Side-chain replacements in a minibinder designed against pyrrolidone-carboxylate peptidase

The target was pyrrolidone-carboxylate peptidase from Negativicutes.

Target sequence: MKTILVTGFDPFGGEAINPAWEAVKELEGYMVNDYKVVTKMVPTVRYDSVNAVKQAIEEHHPEAIMLVGQAGGRPDITVERIAINIDDFRIADNKGNQPKDEFIVESGAPAYFATLPIKDMVNGLQHQGIPASISNTAGTFVCNHIFYGVAHEVANTNIRCGFVHIPYLPEQVVTKPGQPSMAKNIVVEGLQSMVNTICSGKRYEIIDPVDYVIPHD

Starting binder sequence: SEEERRERRRENREEYAELRRQAEAAGEDPDEGPVGELFAAIARALEDQNLSFEEVLLKVLQQ

This is the structural model for those sequences.
Amino acid sequence: MKTILVTGFDPFGGEAINPAWEAVKELEGYMVNDYKVVTKMVPTVRYDSVNAVKQAIEEHHPEAIMLVGQAGGRPDITVERIAINIDDFRIADNKGNQPKDEFIVESGAPAYFATLPIKDMVNGLQHQGIPASISNTAGTFVCNHIFYGVAHEVANTNIRCGFVHIPYLPEQVVTKPGQPSMAKNIVVEGLQSMVNTICSGKRYEIIDPVDYVIPHD
Amino acid sequence: SEEERRERRRENREEYAELRRQAEAAGEDPDEGPVGELFAAIARALEDQNLSFEEVLLKVLQQ
Repeated sequence: MKTILVTGFDPFGGEAINPAWEAVKELEGYMVNDYKVVTKMVPTVRYDSVNAVKQAIEEHHPEAIMLVGQAGGRPDITVERIAINIDDFRIADNKGNQPKDEFIVESGAPAYFATLPIKDMVNGLQHQGIPASISNTAGTFVCNHIFYGVAHEVANTNIRCGFVHIPYLPEQVVTKPGQPSMAKNIVVEGLQSMVNTICSGKRYEIIDPVDYVIPHD
Repeated sequence: SEEERRERRRENREEYAELRRQAEAAGEDPDEGPVGELFAAIARALEDQNLSFEEVLLKVLQQ
């Protein structure tokens, strides 16, 4: 039985929940082919976040790691292409760290590309009617930090890794008019779809737009 | 200094070449499509001798 590790963050920024964890925890023990999902909540904290994943690697020996966080204001699930070796926190993390233009790993590589099948993950979501796209920046806060740190940790191994951002959940935006959201059940379906893609190696083609569909109105 | 700028340029070229190899290993094409445009933007930004490679990446990726 092979393992895929899926992570979400603890609550941050005065929020009562972290939607990434609320969605990710629904995947615990989900099985596809010869893989089992193991979930982990990681601290929204410089270095501690990476250390939590390192401990999970030692405990579970995963073949792949899918890190999940929230990017409020984005209307779709976004799969991150690249992590960069920069911490530049615009606000403090949960332990008060606020590095400014610092290396995540001194003398480390300047960046890591995701080693998950990010194009097939996005294409697979779109085939299921779930909005998704590839993002070229995870920012320079804790989401990029953990993505880079984990990628660095597993760079000389066969462990594949990447990072996925999800939109707000609807209950987070009832007081934020105009902000996009995605229902948690759709997010969970999306996470399962991406796990299936990672674990099966299934390829998906790009959905062609329908240029001449005339709407009934 | 001039010598520091020359050494930075050498280091940045080496980092650029290594990043291209990493992209290829990850199944990306550094010469075509969106990833090719990314690498072209990086190459242009590396002409600024005042930026480290990481500063170049930050500038390119946050635009």

All structures and effects on binding described here came from computational prediction, not from laboratory measurement.

(1) Per the model, Glu15→Ala, Gln22→Glu, Ser52→Glu and Leu57→Phe together probably impaired recognition of the target severely. In the starting binder, Gln22 hydrogen-bonded to the backbone of target Ala111 and Phe113, while Glu15 and Leu57 lay against target Pro110. Glutamate lacks glutamine's amide donor, which may have mattered, but the mutant could not be placed reliably and no replacement could be singled out.

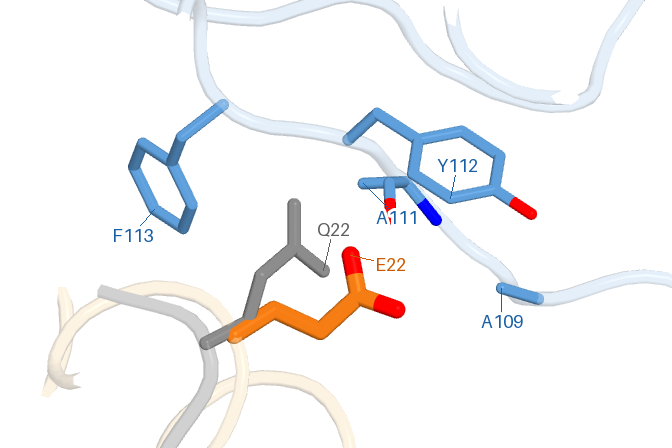
Gln22→Glu, with the old side chain in gray, the new one in orange and target Ala109, Ala111, Tyr112 and Phe113 in blue. Throughout, dashed lines are the polar contacts of just the one model drawn; some don't hold up in repeat predictions, and the text doesn't count them.

(2) Following Leu57→Val, predicted binding was reduced. Leucine had rested on target Ile84 and Pro110, whereas the mutant had no well-defined binding mode. Valine, shorter and less favorable in a helix, may have failed to reach this nonpolar patch.

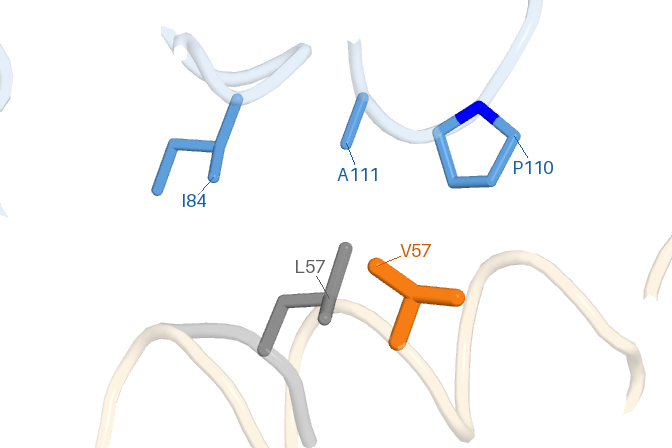
Leu57→Val beside target Ile84, Pro110 and Ala111.

(3) With Leu19→Ile, Glu28→Asn, Leu58→Asn and Leu61→Phe, the binder was expected to bind far more weakly. No dependable complex emerged. Neutral asparagine could not reproduce the salt bridges from Glu28 to target Arg81 and Lys119, and was a polar substitute for Leu58 against target Ile84 and Ile86. Either loss could have contributed.

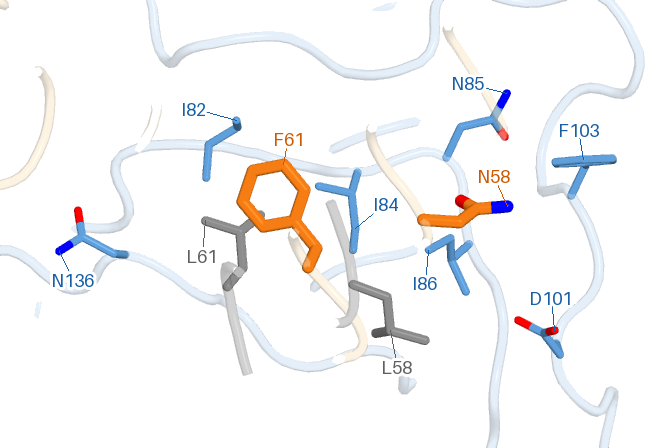
Leu61→Phe and Leu58→Asn near target Ile82, Ile84, Ile86 and Asn136.

(4) Carrying Leu61→Tyr, the binder was predicted to engage the target less readily. Leu61 had contacted target Ile82 and Asn136. A larger ring bearing a hydroxyl may have fitted poorly there, although the mutant's placement was too uncertain to show this.

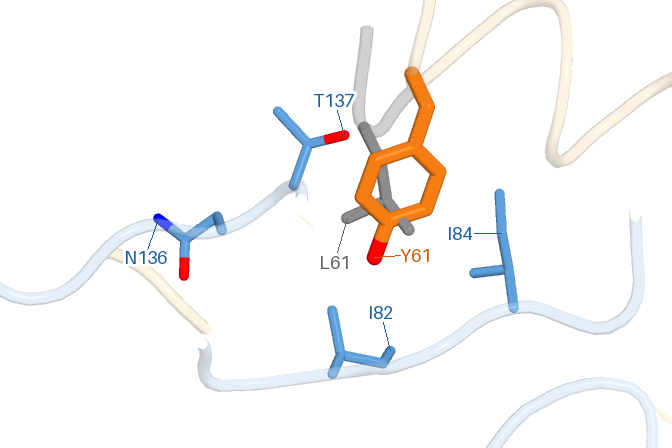
Leu61→Tyr with target Ile82, Ile84, Asn136 and Thr137.

(5) Computed affinity for Pro34→Glu showed a large improvement over the working design, until then the starting sequence. Proline, in the binder's second helix, had only grazed target Arg81, whereas glutamate formed a salt bridge with it. This charge pairing plausibly explained the gain, which came even though binder Gln22 lost its hydrogen bonds to the target backbone. The mutant became the working design.

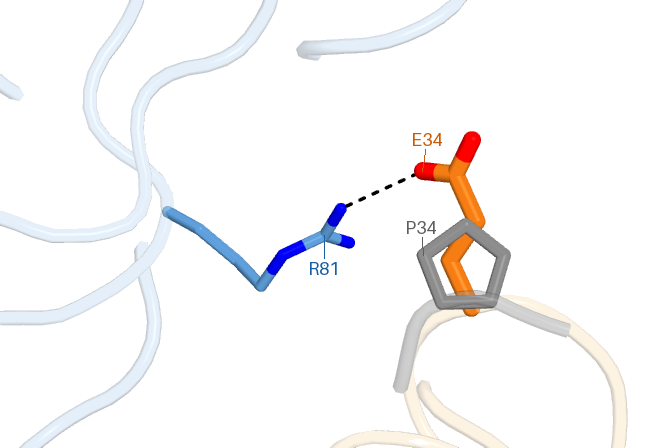
Pro34→Glu beside target Arg81.

(6) The combination of Leu38→Ile, Ser52→Thr, Glu54→Leu and Leu58→Arg was predicted to stabilize binding. In the third helix, Arg58 kept leucine's contacts with target Ile84 and Ile86 and added salt bridges to Asp88 and Asp101. Leu54 gave target Ile86 and Phe103 a nonpolar neighbor and also reached Asn85 and Pro110. Ile38 met target Asn136, Thr52 made no lasting contact, and binder Gln22 regained its hydrogen bonds. Individual contributions were not separable, and all four replacements were carried forward.

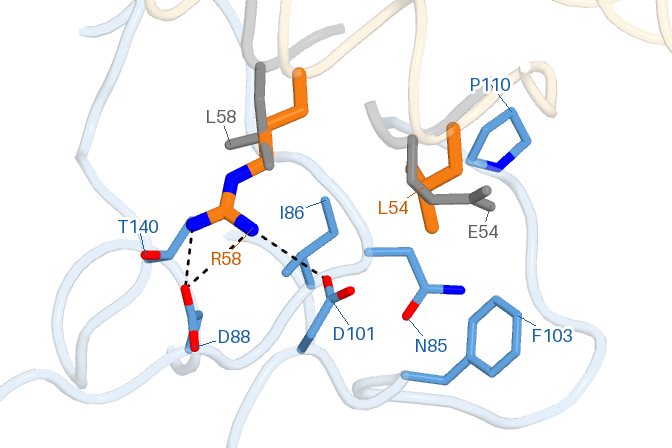
Leu58→Arg and Glu54→Leu among target Ile86, Asp88, Asp101, Phe103 and Pro110.

(7) According to the model, Leu54→Phe probably caused a large loss of recognition. The ring still touched target Ile86 and Phe103 but not Asn85 or Pro110, and binder Arg58 lost contact with target Ile84. Shape, and not hydrophobicity alone, appeared to matter here.

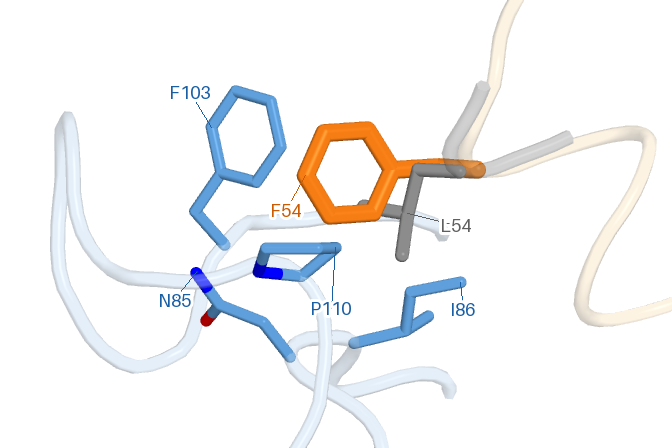
Leu54→Phe with target Asn85, Ile86, Phe103 and Pro110.

(8) Following Glu15→Trp, Ile38→Trp, Arg58→Met and Leu61→Gln, modelled binding was reduced. Both tryptophans made broader contact than their predecessors, and Gln61 hydrogen-bonded to target Thr137 and the Asn136 backbone. Met58, however, gave up the salt bridges to target Asp88 and Asp101, one of the losses that may have outweighed those additions.

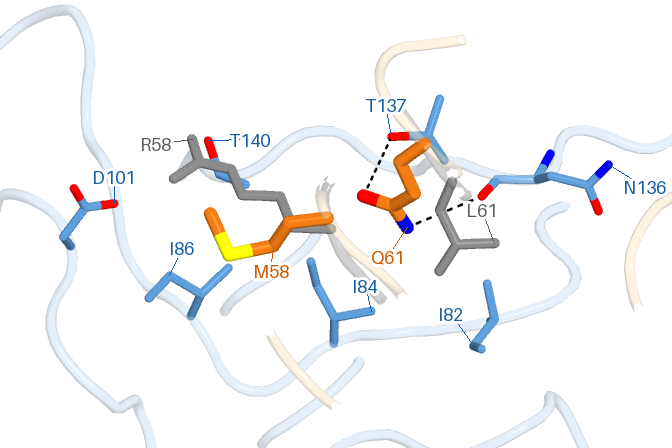
Arg58→Met and Leu61→Gln near target Ile84, Ile86, Asp101, Asn136 and Thr137.

(9) After Leu19→Trp, Gln22→Phe, Ala23→Ser and Leu61→Ile, the binder was predicted to bind much more weakly. Trp19 reached target Ile82 and Ala111 as well as Phe113, but Phe22 could not make glutamine's hydrogen bonds. Binder Glu28 and Phe39 also parted from target Lys119 and Phe113, respectively, suggesting that added bulk in the first helix disturbed the surrounding fit.

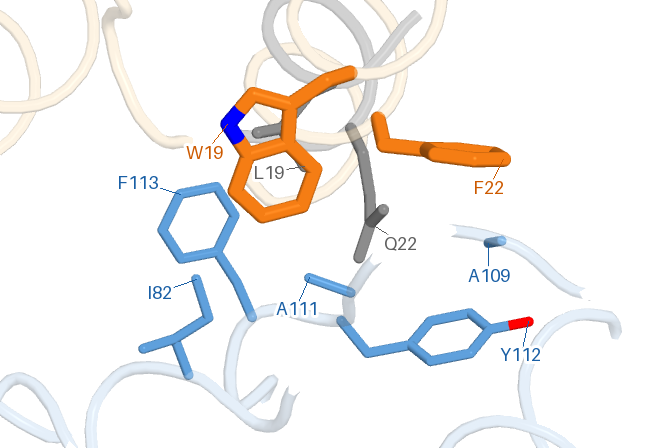
Leu19→Trp and Gln22→Phe with target Ile82, Ala109, Ala111, Tyr112 and Phe113.

(10) Bearing Gln22→Glu, Ala26→Glu, Ile38→Leu and Leu54→Ala, the binder was expected to associate far less readily. Its position on the target was unresolved. Alanine removed most of the side chain that had covered target Ile86, Phe103 and Pro110, and the glutamates introduced charge at positions that had faced target Phe113; both were possible causes.

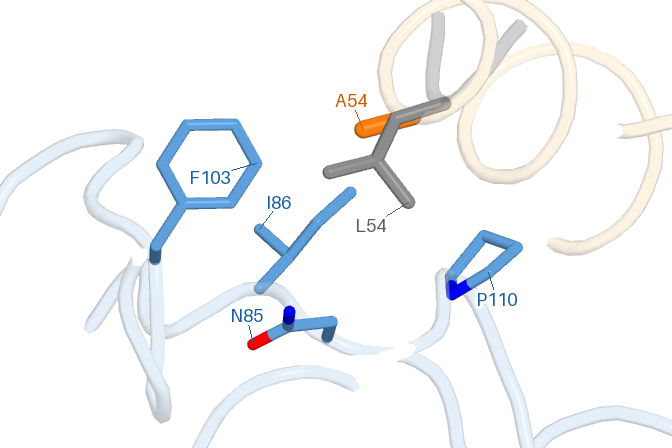
Leu54→Ala beside target Asn85, Ile86, Phe103 and Pro110.

(11) Predicted affinity with Leu19→Gln, Phe39→Tyr, Phe53→Tyr and Leu54→Asp declined steeply from that of the working design. No credible bound arrangement was obtained. Leu19 and Phe39 had leaned on target Phe113, and Phe53 and Leu54 on target Pro110. Every replacement added polarity, which would presumably be costly to bury against these nonpolar residues.

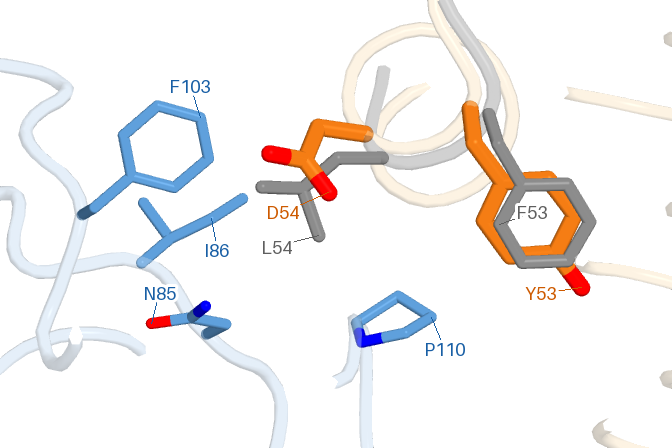
Leu54→Asp and Phe53→Tyr, superimposed on the working design's pose, with target Asn85, Ile86, Phe103 and Pro110.

(12) The single replacement Leu19→Phe was computed to be roughly neutral for binding. Phenylalanine retained contact with target Phe113 and added Ala111, while binder Leu57 lost touch with target Pro110. The gain and loss may have cancelled, and the working design was left unchanged.

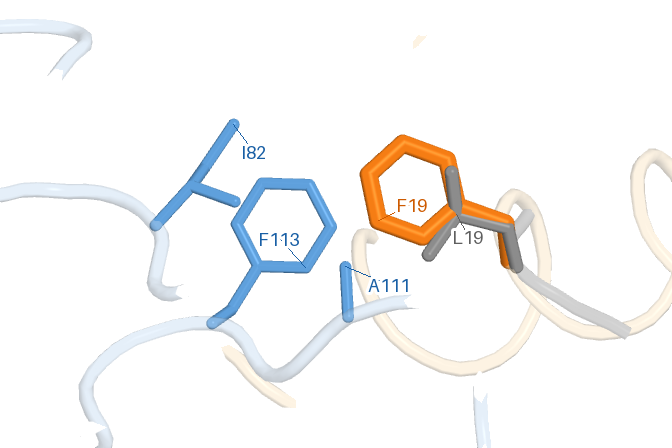
Leu19→Phe with target Ile82, Ala111 and Phe113.

(13) Per the model, Glu11→Arg, Glu18→Asp, Leu19→Phe and Glu24→Ile together probably enhanced recognition. Phe19 lay against target Ile82 and Ala111 in addition to Phe113, but the other replaced positions had no persistent target contact before or after. Since Leu19→Phe alone had been about neutral, the contacts did not clearly explain the gain. This mutant became the working design.

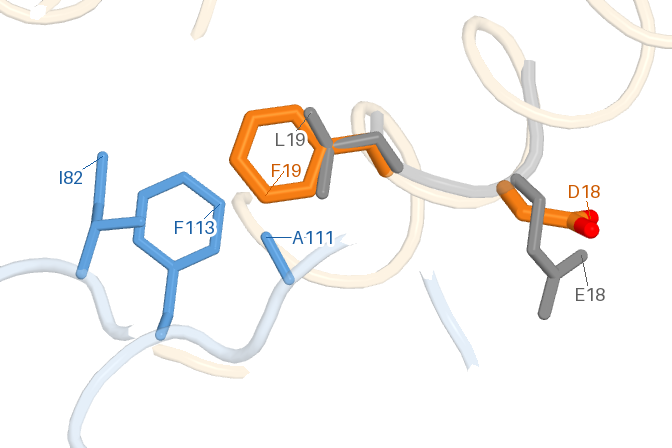
Leu19→Phe and Glu18→Asp with target Ile82, Ala111 and Phe113.

(14) Following Glu37→Asp, predicted binding was essentially unaltered. Neither side chain steadily engaged the target from this second-helix position, and the charge was conserved, which probably explained the tolerance. The replacement was not retained.

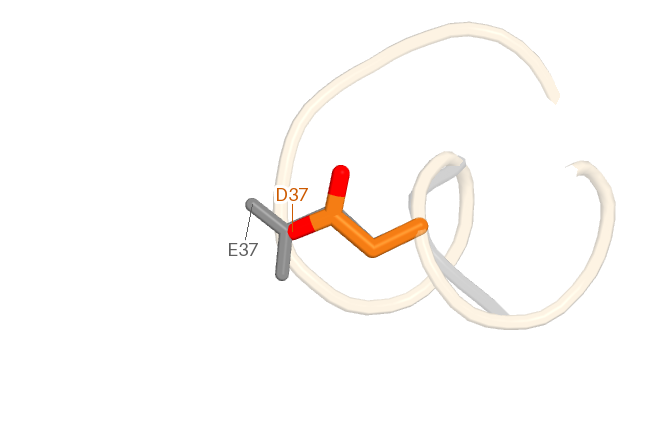
Glu37→Asp, with no target residue near enough to be drawn.

(15) With Ala23→Trp, Phe53→Trp, Leu57→Phe and Arg58→Glu, the binder was modelled as binding far more weakly, and it could not be positioned with confidence. Glu58 may have been repelled by target Asp88 and Asp101, arginine's former partners. The larger rings may also have crowded target Phe113, Pro110 and Ile84.

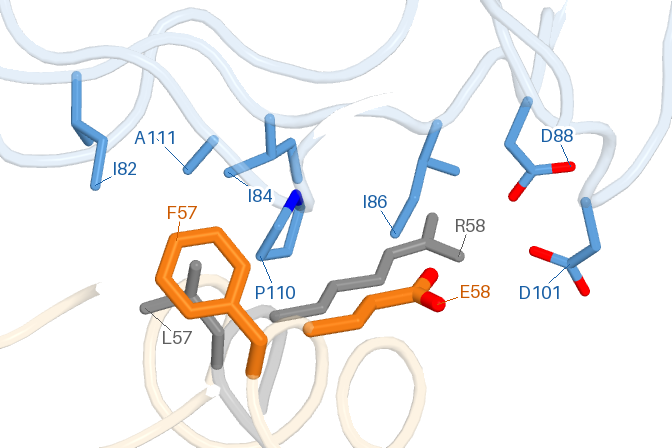
Arg58→Glu and Leu57→Phe near target Ile84, Ile86, Asp88, Asp101 and Pro110.

(16) Given Ala23→Leu, Glu28→Asp, Ile38→Tyr and Phe53→Val, the binder was predicted to bind much less readily. The geometry of the complex was uncertain. Aspartate kept the charge of the loop residue Glu28 but perhaps lacked the reach to bridge target Arg81 and Lys119. The accompanying size changes beside target Phe113, Asn136 and Pro110 could equally have been responsible.

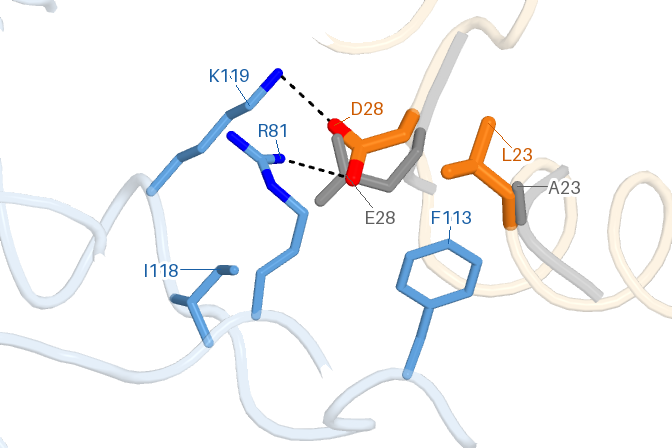
Glu28→Asp and Ala23→Leu with target Arg81, Phe113, Ile118 and Lys119.

The best design overall was mutant 13, which included the replacements of mutants 5 and 6. Its interface was modelled with confidence, and its predicted binding was far better than that of the starting binder.

Final binder sequence: SEEERRERRRRNREEYADFRRQAIAAGEDPDEGEVGEIFAAIARALEDQNLTFLEVLRKVLQQ

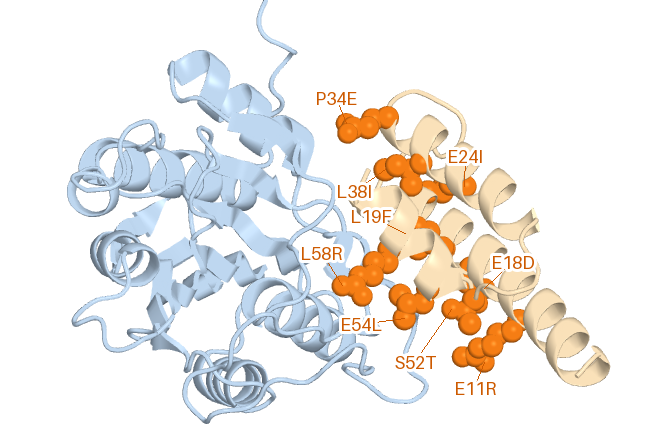
The final complex, with the target in pale blue, the binder in pale orange and side chains that differ from the start as orange spheres.

The predictions favored a closely fitted nonpolar interface accompanied by complementary charges. Target Phe113 was covered by leucine or phenylalanine at binder position 19, by Phe39, and by the small Ala23 and Ala26. Binder Gln22 hydrogen-bonded to the target backbone there, although mutant 5 improved without those bonds. On the third helix, Phe53 and leucines at 54, 57 and 61 suited the target surface formed by Ile82, Ile84, Ile86, Phe103 and Pro110. The preferred charges were glutamates at binder positions 28 and 34, facing the basic patch of target Arg81 and Lys119, and arginine at 58, facing target Asp88 and Asp101. Only the benefit of Glu34 was shown in isolation.

The predictions disfavored Phe54, Val57 and Tyr61 in the binder, each tested alone. Less directly, the combined mutants argued against removing salt bridges, replacing Gln22, enlarging Ala23 or putting polar groups on the binder's nonpolar face. Larger side chains that added contacts did not reliably improve predicted binding.